Fitting an antibody to an acidic face of an archaeal sulfur carrier

How do you grip a surface crowded with negative charge? The site on this target, an archaeal molybdopterin synthase sulfur carrier subunit, mixes aspartates and glutamates with small nonpolar patches of alanine, leucine and proline. Carboxylates are costly to pull out of water, so a binder that covers them generally has to offer hydrogen bonds or opposite charges in return.

The target sequence is: MLVVFRAYGPVRDAVGAKTVERELPPDATLEDLLAELLAEHPDLADLLYADGDLGDAVSLTVDGVSVSRLDGLETTLSPGDEVRAAPPIHGG

The starting binder, an antibody Fv, is: VH: QVQLVQSGAEVKKPGSSVKVSCKASGGSFSPHRMHWVRQAPGQGLEWIGRIYLRNGETNYNQKFKGRATITADKSTSTAYMELSSLRSEDTAVYYCARAHGHIPFLLTYWGQGTLVTVSS VL: QIQLTQSPSSLSASVGDRVTITCSASSSKSLLYWYQQKPGKAPKAWIYYTSRLMSGVPSRFSGSGSGTDYTLTISSLQPEDFATYYCQQYYYGTLTFGGGTKVEIK

Computed backbone of the complex, before any changes:
């Protein structure tokens, strides 16, 4: 299945592109997508992970829905999903 | 400092089951995944499976599906691995291990290991 | 089927030798890690993301590779480096270890 990863701010700098397409097996998760991206762009790890799970330095959405309202890293992806990684909307 | 302390060595008969415990201390428990890895005498490392401690979801090495059961108890910060229908080739040291907080899938914290011996 | 093939399975070397260990992955889209294990001890994380050394790992160690082929190199072998080294990858929900490479004193 084809999914699209869209990168903004520091994530875009780490990936070197705004848009990255990936072909994943059926029922692949957000964690599986991020693992493929980390294999090519290891500097993403400190942006994405904290204390064993997704951190709060980057806002992640799947088709506009925050992954914190989904299953986080274990969120199952569907064909044509757009995963967005951007700086948080509201600074703390 | 994260520490993983496992239950003691066990001797089992073929056909029985074993349940190994792994108590975590130092640091947070729930956001992590606990992995189980075994090593037969003179052999390499073999991943059994893992549990996501926040929600109890598990993934298993296909080789162990149907025989291995990984569980956790948040109230005691303890993970468990149970292996059923034991055979002599299940004789091994069983480790629990936890991934690094910022480096996914890299196992940086290991228990001391639990020797399980299967013999008649 | 996901497999990691390590080569050689064992080697004998002298202090000061350059040692190279290889790991061939069956999939090219993976995170690859290395562990050092000494007899009677749990493995220690050693190299992550192919080439990055864990804190405290001496600079004589290096990792490289891409696609399916990866190496761990020790530029000048020291007495404390005699151990077994394992590679590991993540692939869609599973971890897989290589068969190990035992580095022995000559």
């Amino acid at each position: 299945m084809l999914v699209v990863f869209r990168a903004y701010g520091p994530v875009r700098d780490a990936v070197g592109a705004k848009t990255v397409e990936r072909e994943l097996p059926p029922d692949a998760t957000l964690e599986d997508l991020l693992a493929e991206l980390l294999a090519e762009h290891p500097d993403l790890a400190d942006l994405l992970y904290a204390d064993g799970d997704l951190g709060d330095a980057v806002s992640l959405t799947v088709d506009g829905v925050s992954v914190s309202r989904l299953d986080g890293l274990e969120t199952t992806l569907s064909p044509g999903d757009e995963v967005r990684a951007a700086p948080p909307i509201h600074g703390g | 400092q994260v520490q993983l302390v496992q239950s003691g060595a066990e001797v089992k008969k073929p056909g029985s089951s074993v349940k190994v415990s792994c108590k975590a201390s130092g640091g947070s428990f729930s956001p992590h995944r606990m992995h189980w890895v075994r090593q037969a005498p003179g052999q390499g490392l073999e991943w059994i499976g893992r549990i996501y401690l926040r929600n109890g979801e598990t993934n298993y090495n296909q080789k162990f599906k149907g025989r291995a059961t990984i569980t956790a108890d948040k109230s005691t910060s303890t993970a468990y691995m149970e292996l059923s229908s034991l055979r002599s080739e299940d004789t091994a040291v069983y480790y629990c291990a936890r991934a690094h907080g910022h480096i996914p899938f890299l196992l940086t914290y290991w228990g001391q290991g639990t020797l399980v011996t299967v013999s008649s | 089927q996901i497999q990691l093939t390590q080569s050689p399975s064992s080697l004998s070397a002298s202090v000061g030798d350059r040692v190279t260990i290889t790991c061939s992955a069956s999939s090219s889209k993976s995170l690859l890690y290395w562990y050092q294990q000494k007899p009677g001890k749990a493995p220690k994380a050693w190299i992550y993301y192919t080439s990055r050394l864990m804190s405290g790992v001496p600079s004589r160690f290096s990792g490289s590779g891409s696609g399916t082929d990866y190496t761990l190199t020790i530029s000048s072998l020291q007495p404390e480096d005699f151990a077994t080294y394992y590679c590991q990858q993540y692939y869609y929900g599973t971890l897989t270890f290589g068969g190990g490479t035992k580095v022995e004193i000559k």

Residues are numbered sequentially along each chain, without an antibody numbering scheme. Every structure and effect described here comes from computational prediction rather than measurement. Each round mutates the working design, meaning the best variant so far.

Q: In round 1, would the heavy-chain H32G variant outcompete the starting design for the target?

A: Yes, the prediction is that it would. His32, in the first heavy-chain binding loop, rests against target Asp51 and hydrogen bonds to it. Glycine only grazes the target loop from Asp51 to Asp53. Heavy-chain Ser28 also loses its hydrogen bond to Asp51, and light-chain Arg52 its contact with target Pro42. These losses do not explain a gain, though having no side chain here may let the two loops settle together more easily. H32G enters the working design.

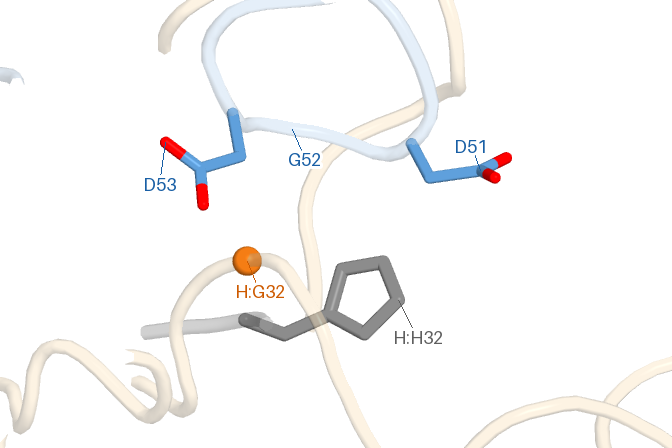
Heavy-chain H32G beside target Asp51, Gly52 and Asp53, with the old side chain in gray, the new residue in orange and target residues in blue. Dashes in these pictures mark polar contacts in a single prediction; the description keeps to bonds found in a majority of the models.

Q: In round 2, how would heavy-chain R54P change the binder's engagement with the target?

A: Predicted engagement stays about the same. Heavy-chain Arg54 forms a salt bridge with target Asp53, which proline hardly reaches. Meanwhile, the backbone of heavy-chain Gly32 gains a hydrogen bond to Asp53, and heavy-chain His100 settles against target Asp51. These contacts may compensate, or the salt bridge may be worth little. The mutation is not kept.

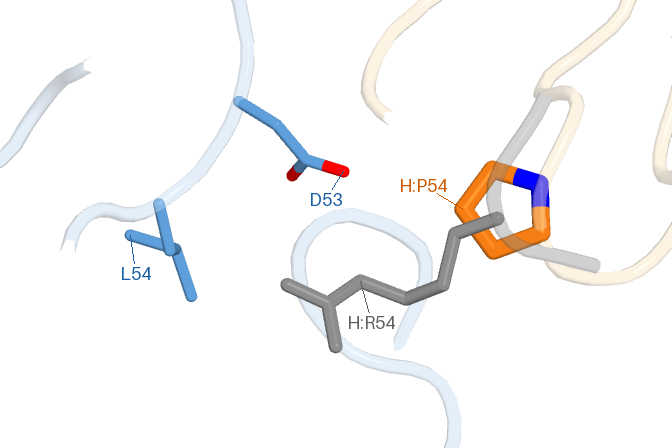
Heavy-chain R54P with target Asp53 and Leu54.

Q: In round 3, do heavy-chain G101F and light-chain R52D and Y92F together affect binding?

A: They seem to: predicted binding weakens. Heavy-chain Phe101 keeps glycine's backbone hydrogen bonds to target Asp51 and Gly52 and leans on Ala50 and Asp51, while heavy-chain His102 loses its contact with Ala50. In the light chain, Asp52 gives up arginine's salt bridge to target Asp43. Phe92 gains contact with target Ala28 but, lacking tyrosine's hydroxyl, drops the hydrogen bond to Glu36. Losing partners for these carboxylates is a plausible cost, though no single mutation can be blamed. None is kept.

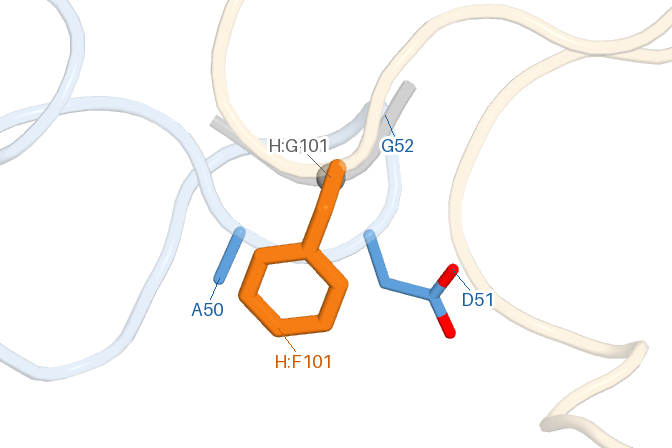
Heavy-chain G101F with target Ala50, Asp51 and Gly52.

Q: In round 4, would the heavy-chain P31E variant outcompete the working design?

A: No, it is predicted to lose. Heavy-chain Pro31 lies against target Asp53. Glutamate keeps that contact but brings its own negative charge close to the aspartate. Repulsion probably outweighs the backbone hydrogen bond that heavy-chain Gly32 gains to the same residue. The working design stands.

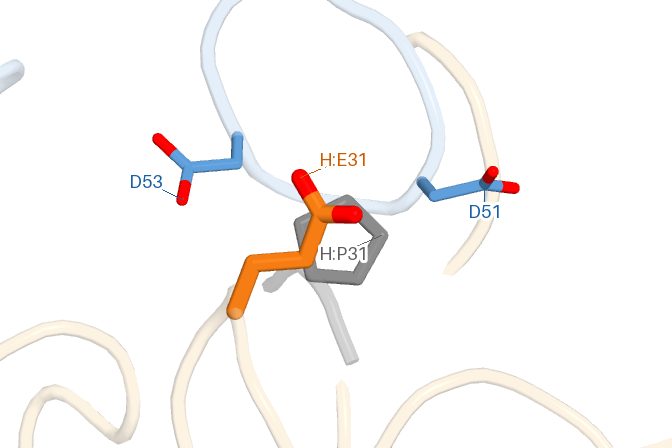
Heavy-chain P31E with target Asp51 and Asp53.

Q: In round 5, how would heavy-chain P31L and G32T, with light-chain G93V, change engagement?

A: They greatly weaken modelled engagement. Heavy-chain Leu31 loses proline's contact with target Asp53, and Thr32 adds bulk while only brushing target Asp51 and Gly52. Light-chain Val93 preserves the backbone hydrogen bond to target Asp32. Its neighbour Tyr92, however, trades a hydrogen bond to target Glu36 for one to the Pro26 backbone and a contact with Ala28. Glycine and proline strongly influence loop shape, so replacing them may distort either loop, but the effects cannot be separated. All three mutations are dropped.

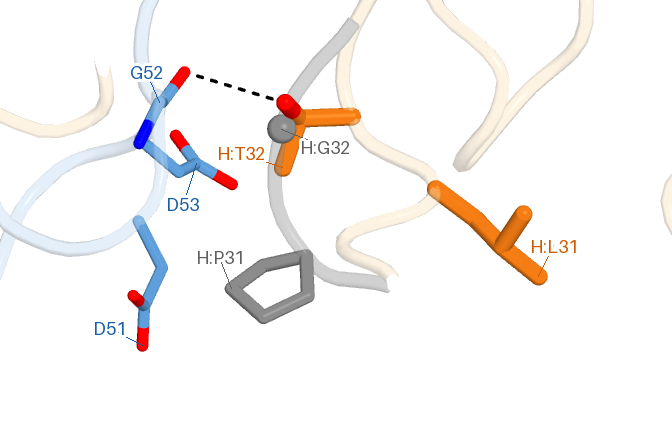
Heavy-chain G32T and P31L with target Asp51, Gly52 and Asp53.

Q: In round 6, is binding affected by heavy-chain Y52G combined with light-chain Y90H and Y92M?

A: It seems so: predicted binding falls sharply. Heavy-chain Tyr52 lies across target Asp53, Leu73 and Glu74, hydrogen bonding to Asp53 and the Leu73 backbone. Glycine does none of this. Light-chain His90 still meets target Ala35 but loses tyrosine's contact with Glu31 and hydrogen bond to Asp32. Light-chain Met92 retains packing and adds target Ala28, but forfeits the bond to Glu36. Each lost tyrosine could contribute to the decline, and the working design keeps them all.

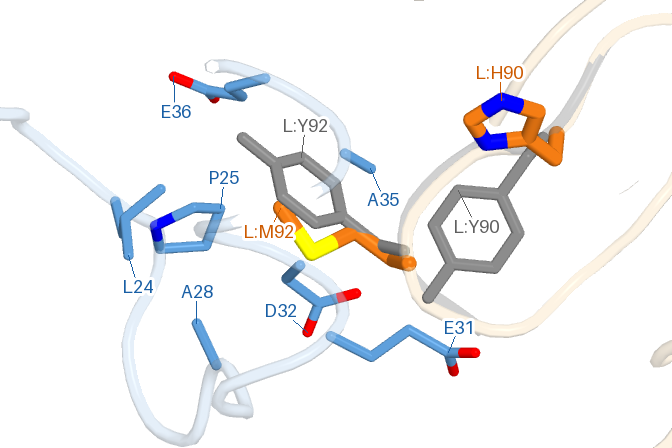
Light-chain Y92M and Y90H with target residues including Pro25, Ala28, Glu31, Asp32, Ala35 and Glu36.

Q: In round 7, would the light-chain Y90N variant outcompete the working design?

A: No, it is expected to lose by a wide margin. Tyr90, in the third light-chain binding loop, sits against Glu31 and Ala35 on a target helix and hydrogen bonds to Asp32. The shorter asparagine only skims Ala35, and light-chain Lys29 also comes away from target Glu36. Polarity apparently is not enough without the ring's reach and surface. Tyr90 stays.

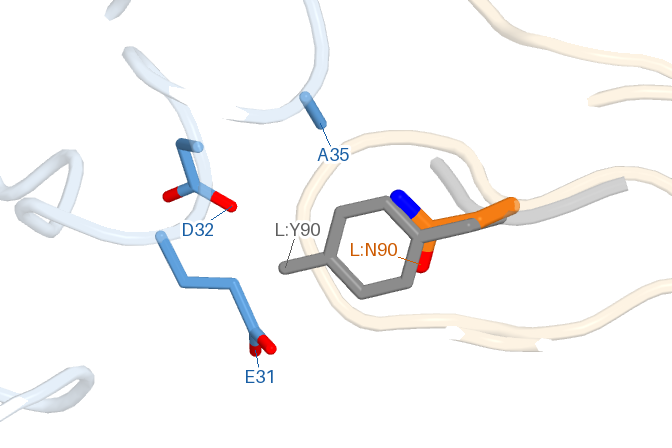
Light-chain Y90N with target Glu31, Asp32 and Ala35.

Q: In round 8, how would light-chain L31K change engagement?

A: It is predicted to weaken engagement severely. Leu31, in the first light-chain binding loop, covers target Leu38 and Ala39, a nonpolar patch on the helix. Lysine still touches Ala39 and hydrogen bonds to its backbone, but leaves Leu38 and finds no salt bridge. Although the target is acidic overall, this spot probably rewards hydrophobic contact and penalizes a partly buried charge. The leucine is retained.

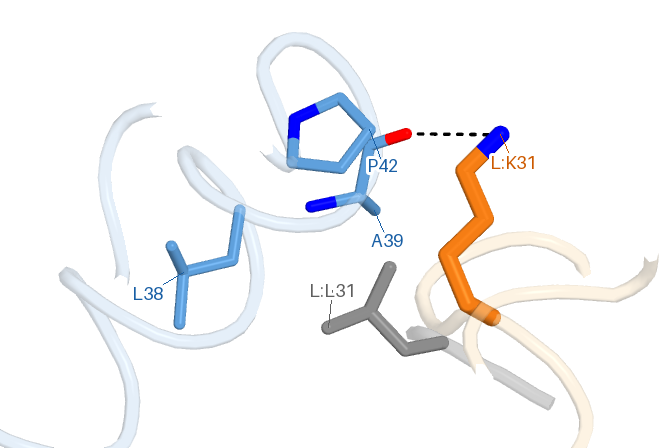
Light-chain L31K with target Leu38, Ala39 and Pro42.

Q: In round 9, does light-chain Y90D affect how the antibody binds?

A: It appears to: computed binding is far weaker. Aspartate keeps only a glancing contact with target Ala35, losing tyrosine's packing against Glu31 and hydrogen bond to Asp32. Its charge may also repel those acids, but neutral asparagine fares badly too, so the missing tyrosine contacts are the simpler explanation. The mutation is set aside.

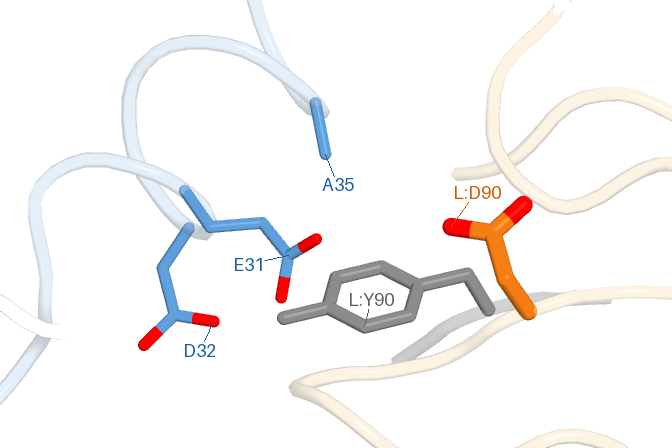
Light-chain Y90D with target Glu31, Asp32 and Ala35.

Q: In round 10, would a variant with heavy-chain G101W and P104M and light-chain Y92V outcompete the working design?

A: No, it is predicted to fall far behind. In the third heavy-chain binding loop, Trp101 maintains the backbone bonds to target Asp51 and Gly52, and Met104 reaches target Glu31 as well as Tyr49. Light-chain Val92 holds on to target Pro25 but loses Asp32 and Glu36. Heavy-chain His102 also parts from target Ala50, and light-chain Tyr49 from target Pro42. The bulkier loop, the lost tyrosine or both could be responsible. Nothing is carried forward.

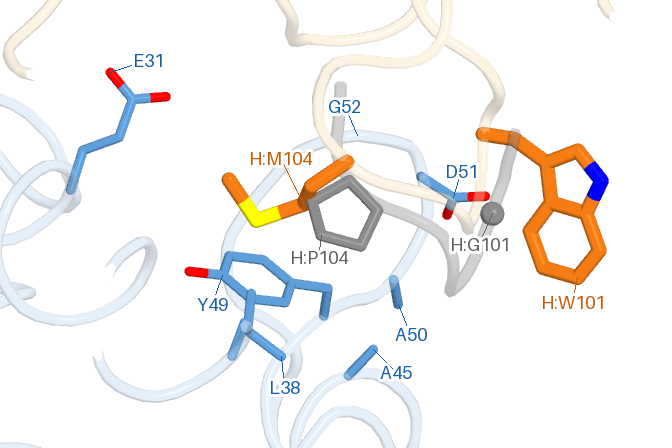
Heavy-chain G101W and P104M with target residues including Glu31, Tyr49, Ala50, Asp51 and Gly52.

Q: In round 11, how would heavy-chain P31N, G101W and H102L change engagement?

A: They weaken predicted engagement. Heavy-chain Asn31 touches target Asp53 as proline does, and Trp101 again preserves the backbone pairing. Heavy-chain Leu102 moves against target Asp46, giving up histidine's hydrogen bond to the target Tyr49 backbone and its contact with Ala50. That is the most visible loss, though its share of the effect is unknown. The working design is unchanged.

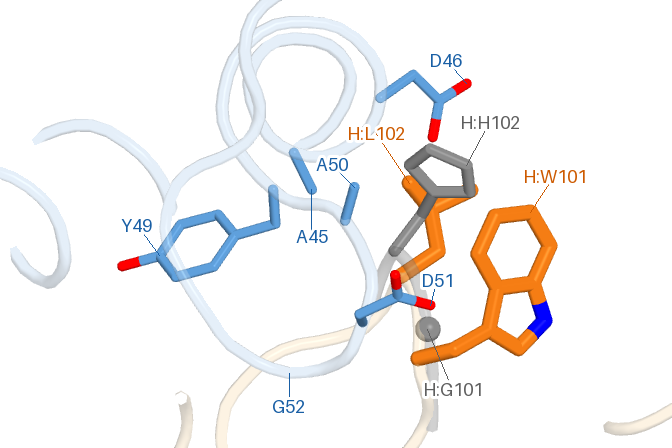
Heavy-chain G101W and H102L with target residues including Asp46, Tyr49, Ala50, Asp51 and Gly52.

Q: In round 12, do heavy-chain P31S and light-chain K29S and L95F affect binding?

A: They seem to: predicted binding improves. Heavy-chain Ser31 keeps the contact with target Asp53. Beside it, Gly32 gains a backbone hydrogen bond to that aspartate, and heavy-chain Arg33 now rests against target Glu74. Light-chain Ser29 exchanges lysine's packing against target Glu36 for faint contact with Glu36 and Ala39. Light-chain position 95 has no lasting target contact as either leucine or phenylalanine.

The heavy-chain loop may be better seated, but the same Gly32 bond appears in rounds 2 and 4 without a gain, so the credit belongs to the combination. All three mutations join H32G in the working design.

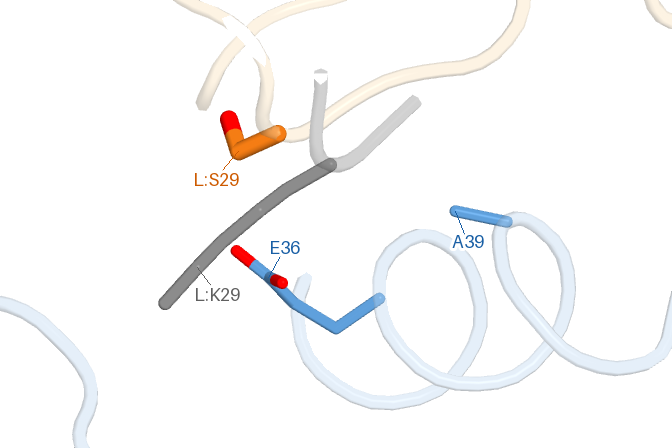
Light-chain K29S with target Glu36 and Ala39.

Q: In round 13, would a variant with heavy-chain G32Q and light-chain R52I and Y90R outcompete the working design?

A: No, it is expected to lose heavily. Light-chain Arg90 forms salt bridges with target Glu31 and Asp32, where tyrosine makes hydrogen bonds, but abandons Ala35. Light-chain Ile52 loses arginine's hold on target Pro42 and Asp43. In the heavy chain, Gln32 lacks the backbone bond to target Asp53, and Ser31 slips off that residue. Heavy-chain Arg33 also stops packing against target Glu74, and heavy-chain Arg50 loses its salt bridge to target Glu31. The new charge pairs apparently cannot repay such widespread losses, and the set is dropped.

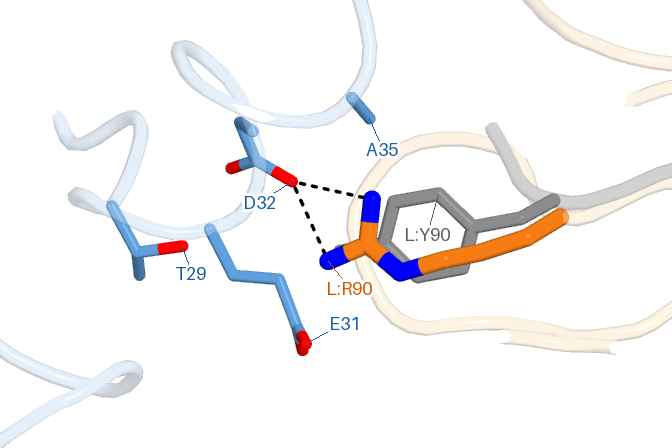
Light-chain Y90R with target Thr29, Glu31, Asp32 and Ala35.

Q: In round 14, how would light-chain T50D change engagement?

A: It leaves modelled engagement essentially unchanged. Position 50 lies in the second light-chain binding loop, but neither threonine nor aspartate makes sustained contact with the target. The added charge is probably too distant to matter. The working design keeps threonine.

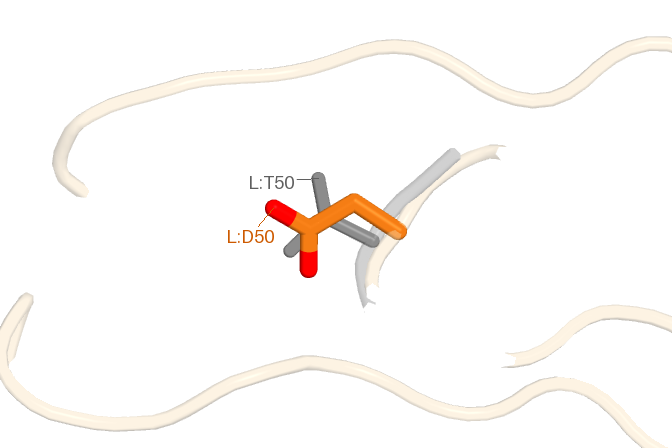
Light-chain T50D, with no target residue near enough to be drawn.

Q: In round 15, does light-chain Y90D affect binding now that the working design includes the round 12 mutations?

A: It seems to: predicted binding weakens greatly. Light-chain Tyr90 here hydrogen bonds to target Glu31 and Asp32 and lies against Glu31 and Ala35. The variant cannot be placed reliably on the target, so its contacts cannot be interpreted, but the outcome agrees with round 9. Tyrosine remains.

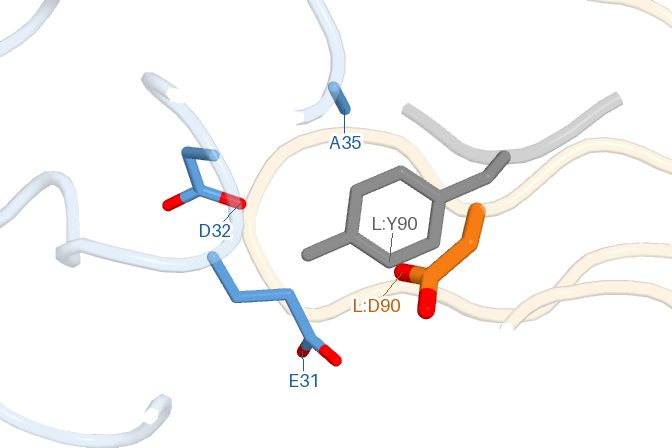
Light-chain Y90D shown with target Glu31, Asp32 and Ala35.

The best design overall comes from round 12. It carries heavy-chain P31S and H32G and light-chain K29S and L95F, and is predicted to bind far better than the start, with a confidently modelled interface.

Its sequence is: VH: QVQLVQSGAEVKKPGSSVKVSCKASGGSFSSGRMHWVRQAPGQGLEWIGRIYLRNGETNYNQKFKGRATITADKSTSTAYMELSSLRSEDTAVYYCARAHGHIPFLLTYWGQGTLVTVSS VL: QIQLTQSPSSLSASVGDRVTITCSASSSSSLLYWYQQKPGKAPKAWIYYTSRLMSGVPSRFSGSGSGTDYTLTISSLQPEDFATYYCQQYYYGTFTFGGGTKVEIK

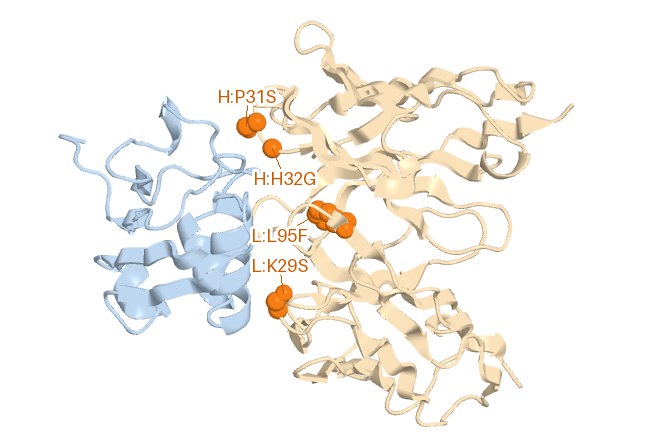
The whole final complex, with the target in pale blue, the binder in pale orange and the side chains that differ from the start as orange spheres.

What, then, does this target want? Along its helix, the predictions favor tyrosine at light-chain 90, which combines packing with hydrogen bonds to target Glu31 and Asp32, and nonpolar leucine at light-chain 31, over target Leu38 and Ala39. Beside the target loop from Asp51 to Asp53, they favor glycine at heavy-chain 32 and a compact, uncharged neighbour at 31, such as serine or proline.

Evidence from combined mutations is less direct. It supports keeping heavy-chain Tyr52 and light-chain Tyr92 for their rings and hydroxyls, heavy-chain Gly101 and His102 against the target backbone, and light-chain Arg52 opposite target Asp43. In the final model, heavy-chain Arg33 and Arg50 also pair with target acids, while heavy-chain Phe105 and light-chain Tyr49 supply aromatic packing, but no round tests these four.

The predictions disfavor short polar replacements for light-chain Tyr90, lysine on the nonpolar patch and an acid beside target Asp53. No combination with a bulky ring at heavy-chain 101 helps, either. Yet they tolerate proline in place of heavy-chain Arg54, and an acid at light-chain 50, away from contact. Even on so acidic a surface, they favor matching each side chain to its immediate surroundings over simply adding positive charge.